# Editing a minibinder against a sigma-70 family sigma factor

The target was a sigma-70 family RNA polymerase sigma factor from Sphingobacteriaceae.

Target sequence: MKTKLELAQLWNCALGGDVRAFGIIHDALYPSVYRSVLKLTKDEDVASDLVQDLFVRMWIKRSKIGDIDCVNQYFMVSAKSIVFNHLKKMSVFTVSLHETSSTLCDPSPEKEMIERETDLLHIKNFKTALSNLPDRQREVLLMKYHLGYSYCEIEAKTGIRYQSIANHLYRATIKLKSDLGKVAKPGKYFTLA

Starting binder: MKKKKKSKKEEKFEFYLYLLIQTYKLFEIFEKKSSKSEEAQKIIQKLIKKIRYLIRKIIKILE

In silico complex, binder last:
């Protein structure tokens, strides 16, 4: 249980890049945020996914957001925005489902084990794809897509010229598309490329 | 310097790649913490499922 002041102090540390401080915020807020999101979505897996998206977004956007007086309230308001966007999409799909019935099957223990192995393989393949990027491409990709920096901010921090940043990102994107397309398809489980 | 507008497919790809990288980096953080609590392990499993979901979304954009 964290006070308003303790959360604000942790958020300031996170602004400076302290991942552990952000982890403490996550652990402190996750139960209340999850409960609120679950109440609206009424689906535990969807609620978990949306709450994960929220915390990932907050980490990324921390520099743009800056100081926050009430961290809990900011996260709760942001969670509701994400839920409303999700429910808008579900409203469209719910109309379609109302017109058709669906058959459901609970996964067997054996199917659960196979899905878990497939999930781990996807993660390993993505980790490998990232590591296979040239160092400059991986650095620029992570600054852009993990840290949320603009091209100008990347140029200021690395000294890499703007046009070279764009070229690195483009080539990284193309390589990731190729690697993910090859390995994530079901018929490619045993392909080494 | 402003460049031409990106296509809808390019915007979708960039959004899902952004989410994938963020989710993967968060997964690395929780995996490194070596937490043995059941709550942390449940979070790790949900992150794993989210990573797969995001990869499938990216592949669908590629067709």
């Amino acid at each position: 249980m964290k006070t308003k002041l303790e959360l604000a102090q942790l958020w300031n540390c996170a602004l400076g890049g302290d991942v552990r401080a952000f982890g403490i915020i996550h652990d402190a807020l996750y139960p209340s945020v999850y409960r609120s999101v679950l109440k609206l979505t009424k689906d535990e897996d969807v609620a978990s996914d949306l709450v994960q998206d929220l915390f990932v977004r907050m980490w990324i956007k921390r520099s743009k957001i800056g100081d926050i007086d009430c961290v809990n309230q900011y996260f709760m308001v942001s969670a509701k925005s994400i839920v409303f966007n999700h429910l808008k999409k579900m409203s469209v799909f719910t109309v379609s489902l109302h017109e058709t019935s669906s058959t459901l099957c609970d996964p067997s223990p054996e199917k659960e084990m196979i899905e878990r192995e497939t999930d781990l393989l996807h993660i390993k393949n993505f980790k490998t794809a990232l590591s296979n990027l040239p160092d400059r491409q991986r650095e620029v990709l992570l600054m852009k897509y993990h840290l949320g920096y603009s091209y100008c901010e990347i140029e200021a921090k690395t000294g890499i010229r703007y046009q070279s940043i764009a070229n690195h990102l483009y080539r990284a994107t193309i390589k990731l598309k190729s690697d993910l397309g090859k390995v994530a398809k079901p018929g490619k489980y045993f392909t080494l490329a | 310097m402003k460049k031409k507008k990106k296509s809808k497919k390019e915007e979708k790809f960039e959004f899902y790649l952004y989410l994938l990288i963020q989710t993967y980096k968060l997964f690395e953080i929780f995996e490194k913490k070596s937490s043995k609590s059941e709550e942390a392990q449940k979070i790790i499993q949900k992150l794993i499922k989210k990573i797969r979901y995001l990869i499938r979304k990216i592949i669908k954009i590629l067709e």

Every structure and outcome here was computed, and none was checked by experiment.

## 1. Leu17→Ile + Gln22→Met + Lys46→Arg + Leu47→Arg

In the starting binder, our first template, Leu17 rested on target Tyr145 and Leu176, and Gln22 hydrogen-bonded to the backbone of target Tyr145 and His146. Lys46 grazed target Glu44, while Leu47 had no regular partner.

Our model suggested that these edits hindered recognition, so the template stayed. No reliable pose emerged, but methionine may have cost glutamine's hydrogen bonds.

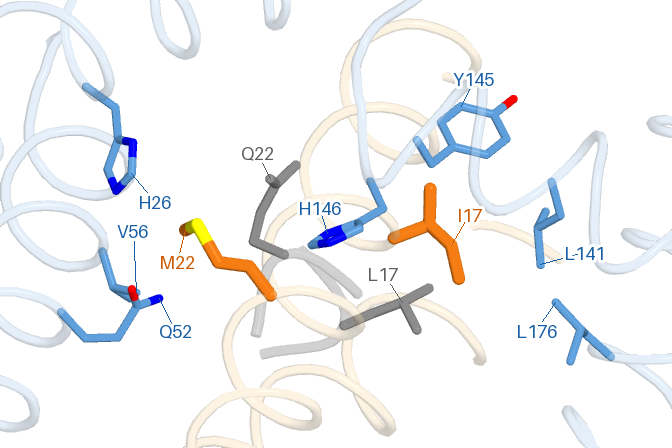
Gln22→Met and Leu17→Ile, old side chains gray and new orange, with target Tyr145, His146 and Leu176 in blue. In every panel, a dashed line is a polar contact in that particular model; the text follows the consensus of the predictions, so the two can differ.

## 2. Leu20→Phe + Tyr24→Phe + Lys46→Met + Leu47→Pro

Leu20 and Tyr24 shared target Phe126, with Tyr24 also reaching target Lys127 and Leu130. Lys46 and Leu47 were peripheral.

In silico, this variant lowered affinity and was dropped. Its placement was uncertain, though proline could have disrupted the binder's second helix.

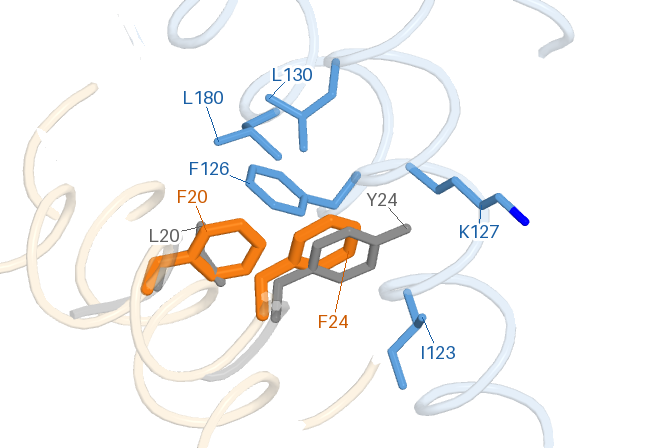
Tyr24→Phe and Leu20→Phe overlaid on the template pose, near target Phe126, Lys127 and Leu130.

## 3. Thr23→Gly + Tyr24→Glu + Ile48→Tyr

Thr23 had no lasting contact, Tyr24 covered the patch around target Phe126, and Ile48 lay against target Asp119 and Ile123.

The predicted interface was worse than the template's, which we kept. Without a dependable pose, we could only suspect helix weakening by glycine, charge on a greasy patch, or crowding by tyrosine.

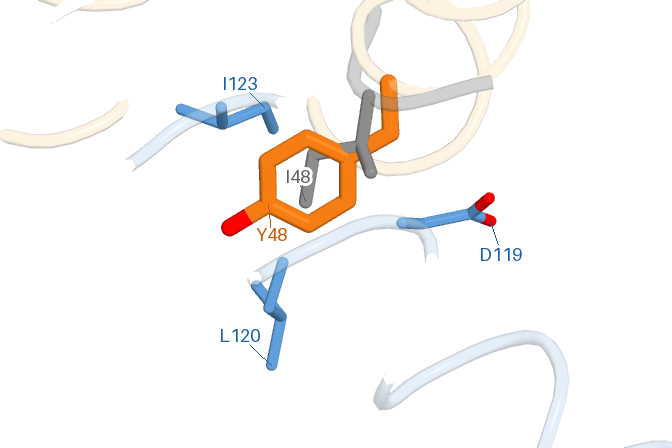
Ile48→Tyr overlaid on the template pose, near target Asp119, Leu120 and Ile123.

## 4. Gln22→Leu + Thr23→Val + Leu47→Gln

Of these three, only Gln22 steadily engaged the target, at Tyr145 and His146.

The combination was predicted to be detrimental to binding and was set aside. The pose was unresolved, but again a side chain unable to hydrogen-bond had replaced the amide, a plausible cause.

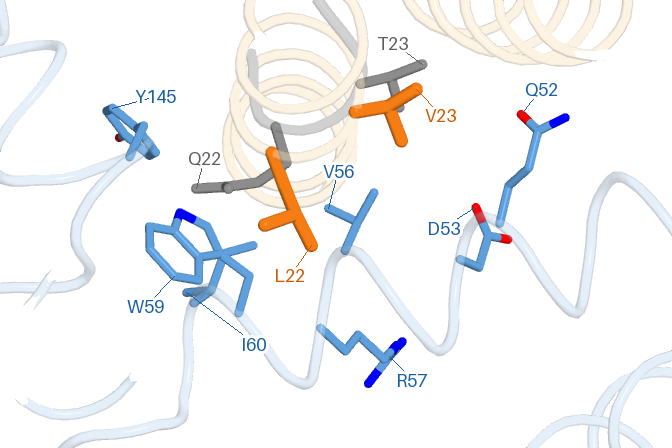
Gln22→Leu and Thr23→Val overlaid on the template pose, near target Gln52, Val56 and Tyr145.

## 5. Lys25→Val + Lys46→Arg + Leu47→Lys

Lys25 leaned on target His146, Lys46 brushed target Glu44, and Leu47 lacked a partner.

Our model suggested essentially unchanged recognition, so the template stood. Val25 still met target His146, Arg46 formed a salt bridge with target Glu44, and Lys47 stayed free. Perhaps an ion pair at the rim added little.

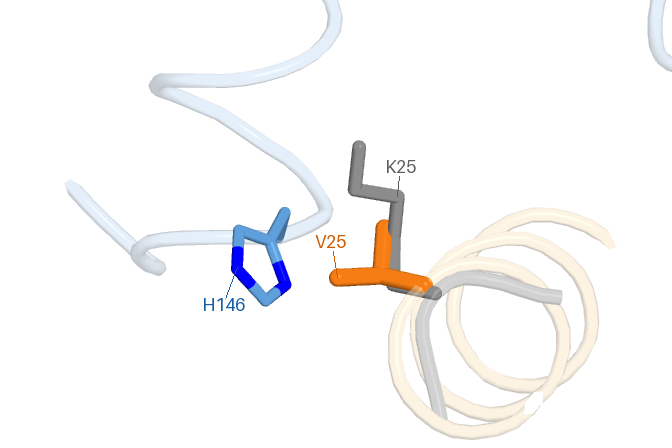
Lys25→Val beside target His146, with the template overlaid on the new pose.

## 6. Leu20→Asp + Ile55→Met + Glu63→Phe

Leu20 touched target Phe126 and Ile55 touched target His122, while the binder's terminal Glu63 had no stable contact.

In silico, affinity fell sharply, and the variant was discarded. It gave no trustworthy pose, but burying aspartate against a phenyl ring would probably be costly.

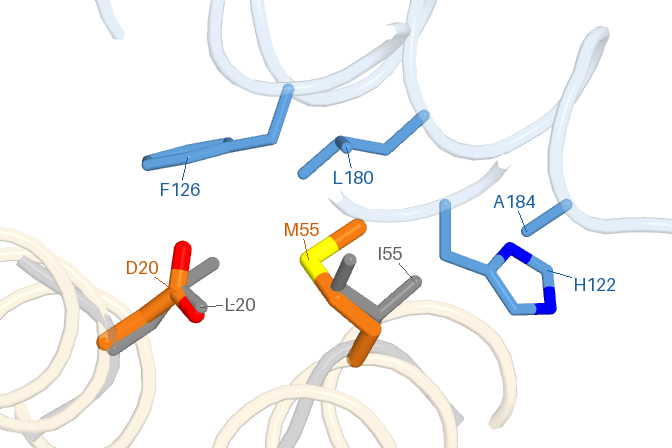
Leu20→Asp and Ile55→Met overlaid on the template pose, near target His122 and Phe126.

## 7. Ile55→Ser + Arg56→Glu + Lys57→Arg + Ile59→Ser

Along the binder's second helix, Ile55 met target His122 and Ile59 met target Ala184. Arg56 and Lys57 had no consistent partners.

The predicted interface was far better, and this became the template. Ser59 hydrogen-bonded to the backbone of target Leu180, and Arg57 paired with target Asp53. Ser55 retained target His122, which Glu56 grazed, and binder Glu10 gained a salt bridge to target Lys177. The new polar contacts may have helped, though no single edit could claim the credit.

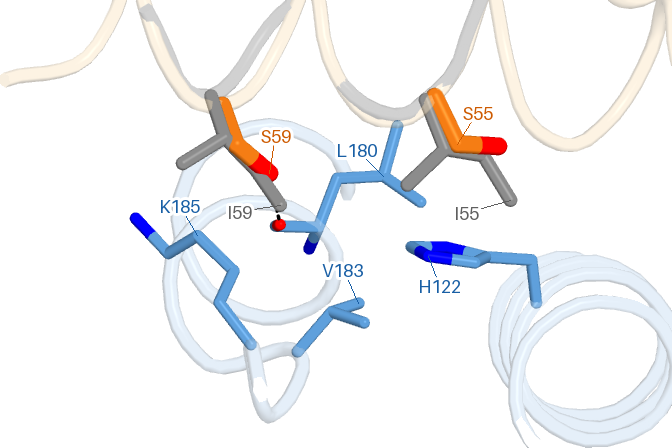
Ile59→Ser and Ile55→Ser near target His122 and Leu180, with the previous template overlaid on the new pose.

## 8. Met1→Arg + Leu17→Ile + Tyr24→Trp

Met1 skimmed target Tyr162, Leu17 sat on target Leu176, and Tyr24 nestled among target Ile123, Phe126, Lys127 and Leu130.

These edits were predicted to be highly detrimental to binding and were rejected. No clear pose emerged. Tryptophan may have been too large, or isoleucine's branching a poor fit.

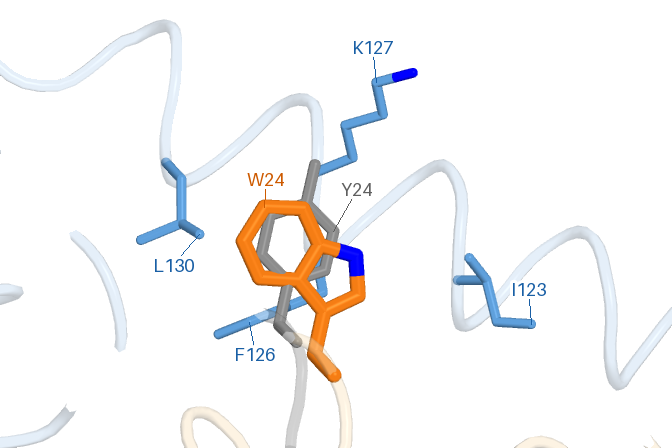
Tyr24→Trp with target Ile123, Phe126, Lys127 and Leu130.

## 9. Tyr53→Phe + Leu62→Phe + Glu63→Gln

Tyr53 hydrogen-bonded to target Asp49, Leu62 contacted target Lys177, Leu180 and Gly181, and Glu63 now paired with target Lys185.

Our model suggested little effect on recognition, and the template remained. The hydrogen bond and salt bridge vanished, but Phe53 lay against target Asp49 and Gln52, and Phe62 kept target Lys177. Those polar links seemed dispensable, or were offset by packing.

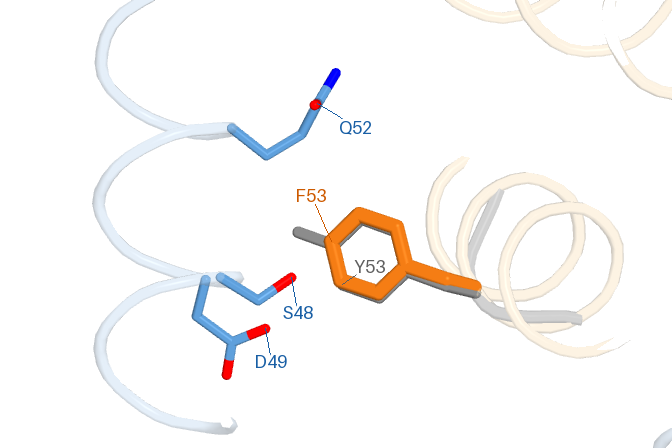
Tyr53→Phe with target Ser48, Asp49 and Gln52.

## 10. Glu14→Met + Phe15→Tyr + Tyr16→Phe + Arg52→Phe

Glu14 touched target Val19 and Tyr145, and Tyr16 touched target Gln52 and Val56. Phe15 sat among target Phe22, His26, Phe55, Val56 and Trp59, while Arg52 formed a salt bridge with target Asp119.

In silico, affinity dropped steeply, so nothing carried forward. With no secure pose, the suspects included the lost charge pair and a hydroxyl forced into a largely nonpolar pocket.

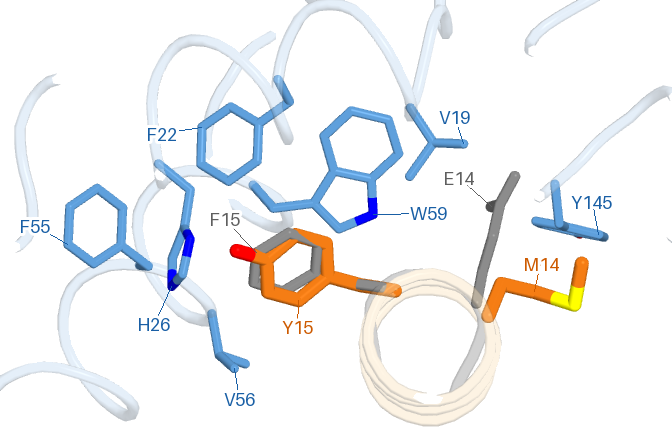
Phe15→Tyr and Glu14→Met overlaid on the template pose, near target Phe22, Phe55, Trp59 and Tyr145.

## 11. Gln22→Asn + Phe27→Tyr + Ile48→Ala

Gln22 bonded to the backbone of target Tyr145 and His146. Phe27 and Ile48 shared target Ile123, with Ile48 also meeting target Asp119.

The predicted interface was better, giving us a new template. Asn22 hydrogen-bonded to target Tyr145's backbone and to target His146, Tyr27 kept target Ile123, and Ala48 made only glancing contact. The shorter amide may have fitted better, or alanine may have relieved crowding.

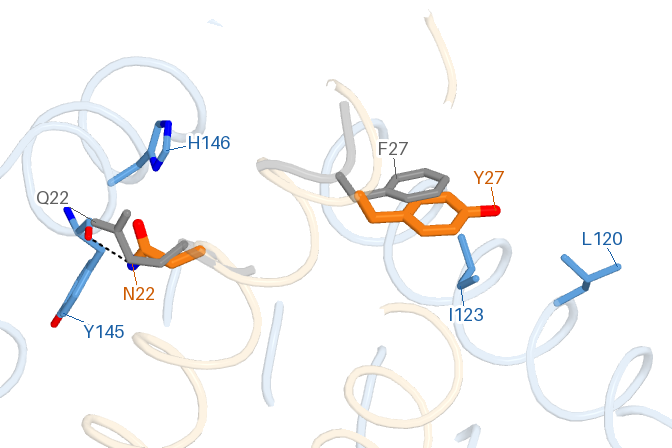
Gln22→Asn and Phe27→Tyr with target Ile123, Tyr145 and His146.

## 12. Glu11→Asp + Tyr24→Phe + Leu54→Tyr

Glu11 made a backbone hydrogen bond with target Trp59 and a salt bridge with target Arg62. Tyr24 occupied the patch around target Phe126, and Leu54 was unengaged.

This set was predicted to benefit binding and became the template. Asp11 and Phe24 preserved those contacts, Tyr54 brushed target His26 and Gln52, and binder Phe15, Tyr16 and Lys25 gained packing. Subtly better seating was one possible reason. Tyr24→Phe had also appeared in variant 2, so that loss probably came from its companions.

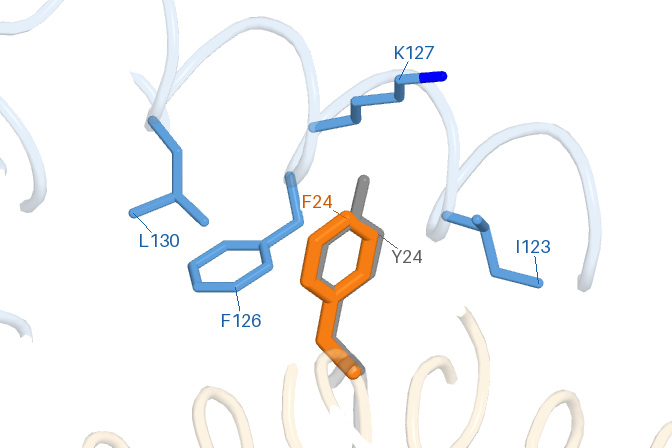
Tyr24→Phe with target Ile123, Phe126, Lys127 and Leu130.

## 13. Lys25→Ile + Lys60→Asp + Leu62→Val

Lys25 spanned target Leu142 and His146, Leu62 spanned target Lys177 and Leu180, and Lys60 had no fixed partner.

Our model suggested poorer recognition, and the template stayed. Ile25 lost target Leu142, Val62 lost target Leu180, and Asp60 only grazed target Lys185. Binder Tyr53 and Arg57 also lost their polar bonds to target Asp49. Shorter side chains may have loosened the fit.

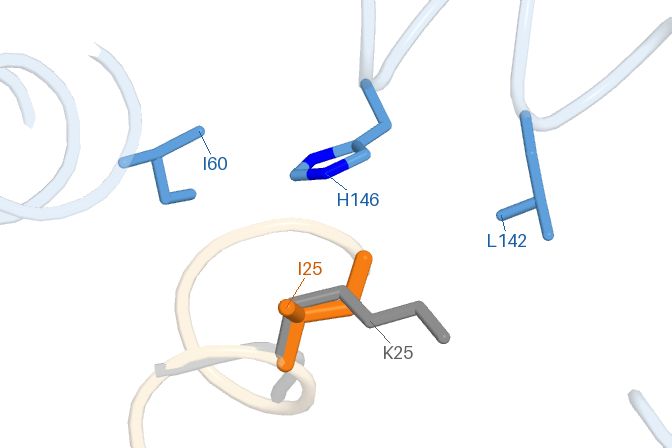
Lys25→Ile near target Leu142 and His146, with the template overlaid on the new pose.

## 14. Glu14→Leu + Leu20→Tyr + Ala48→Lys

Glu14 hydrogen-bonded to target Tyr145, Leu20 rested on target Phe126, and Ala48 skimmed target Asp119 and Ile123.

In silico, affinity was much lower, and the variant was dropped. Tyr20 gained a hydrogen bond to target His122's backbone, and Lys48 packed more closely. But Leu14 scarcely reached target Tyr145, and binder Ser59 lost its bond to target Leu180. Those losses apparently outweighed the gains.

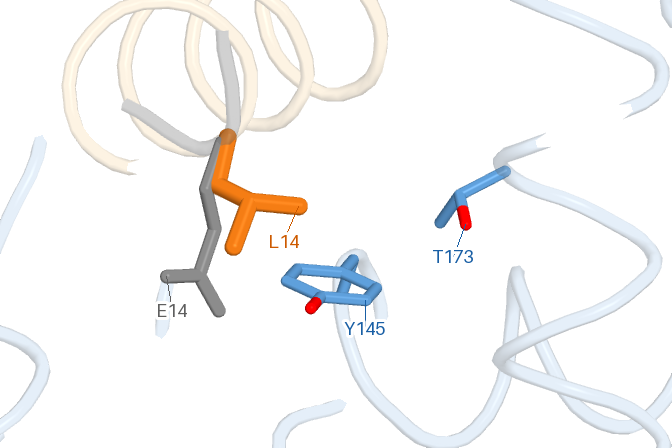
Glu14→Leu near target Tyr145 and Thr173, with the template overlaid on the new pose.

## 15. Tyr16→Ser + Asn22→Leu + Lys49→Asn + Arg52→Tyr

Tyr16 lay on target Gln52 and Val56, and Asn22 bonded to target Tyr145 and His146. Arg52 paired with target Asp119, which Lys49 brushed.

The edits were predicted to be strongly detrimental to binding and were not kept. The pose shifted: Ser16 disengaged, Leu22 and Tyr52 packed without the former polar bonds, and binder Asp11 lost its bonds to target Trp59 and Arg62. Removing several anchors together probably let the binder slide.

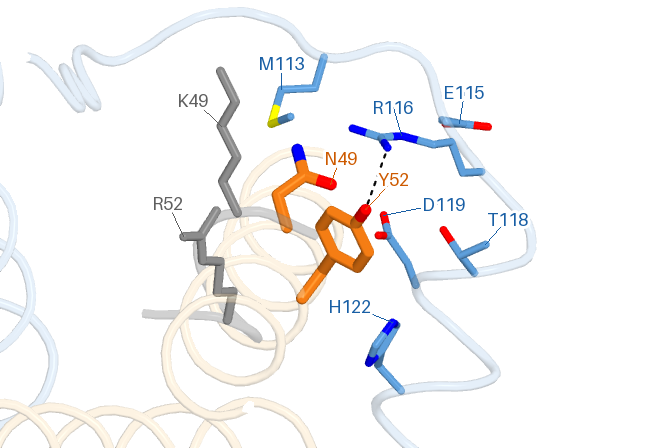
Arg52→Tyr and Lys49→Asn with target Met113, Thr118, Asp119 and His122.

## What the predictions favored

The best design was variant 12, which carried the edits of variants 7 and 11 and was predicted to be far better than the start.

Final binder: MKKKKKSKKEDKFEFYLYLLINTFKLYEIFEKKSSKSEEAQKIIQKLAKKIRYYSERISKILE

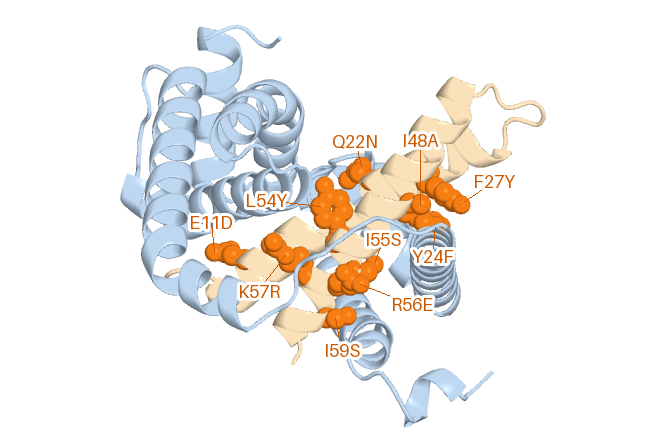
The final complex, target pale blue and binder pale orange, with side chains changed from the start as orange spheres.

So what did this target want? On the binder's first helix, the predictions favored a nonpolar core: Phe15 among target Phe22, Phe55 and Trp59, Leu17 on target Leu176, and Leu20, Ile21 and Phe24 around target Phe126. Polar anchors flanked it, with an acid at binder position 11 for target Arg62, Glu14 for target Tyr145, and an amide at position 22 for target Tyr145 and His146.

On the second helix, they favored arginines at 52 and 57 facing target aspartates, small residues at 48, 55 and 59, and leucine at 62 against target Lys177 and Leu180.

They disfavored binders with nonpolar residues at 14 or 22, isoleucine at 17, acids at 20 or 24, aromatics at 20 or 52, tryptophan at 24, or proline within a helix. Because the edits always came in groups, each preference remained an inference.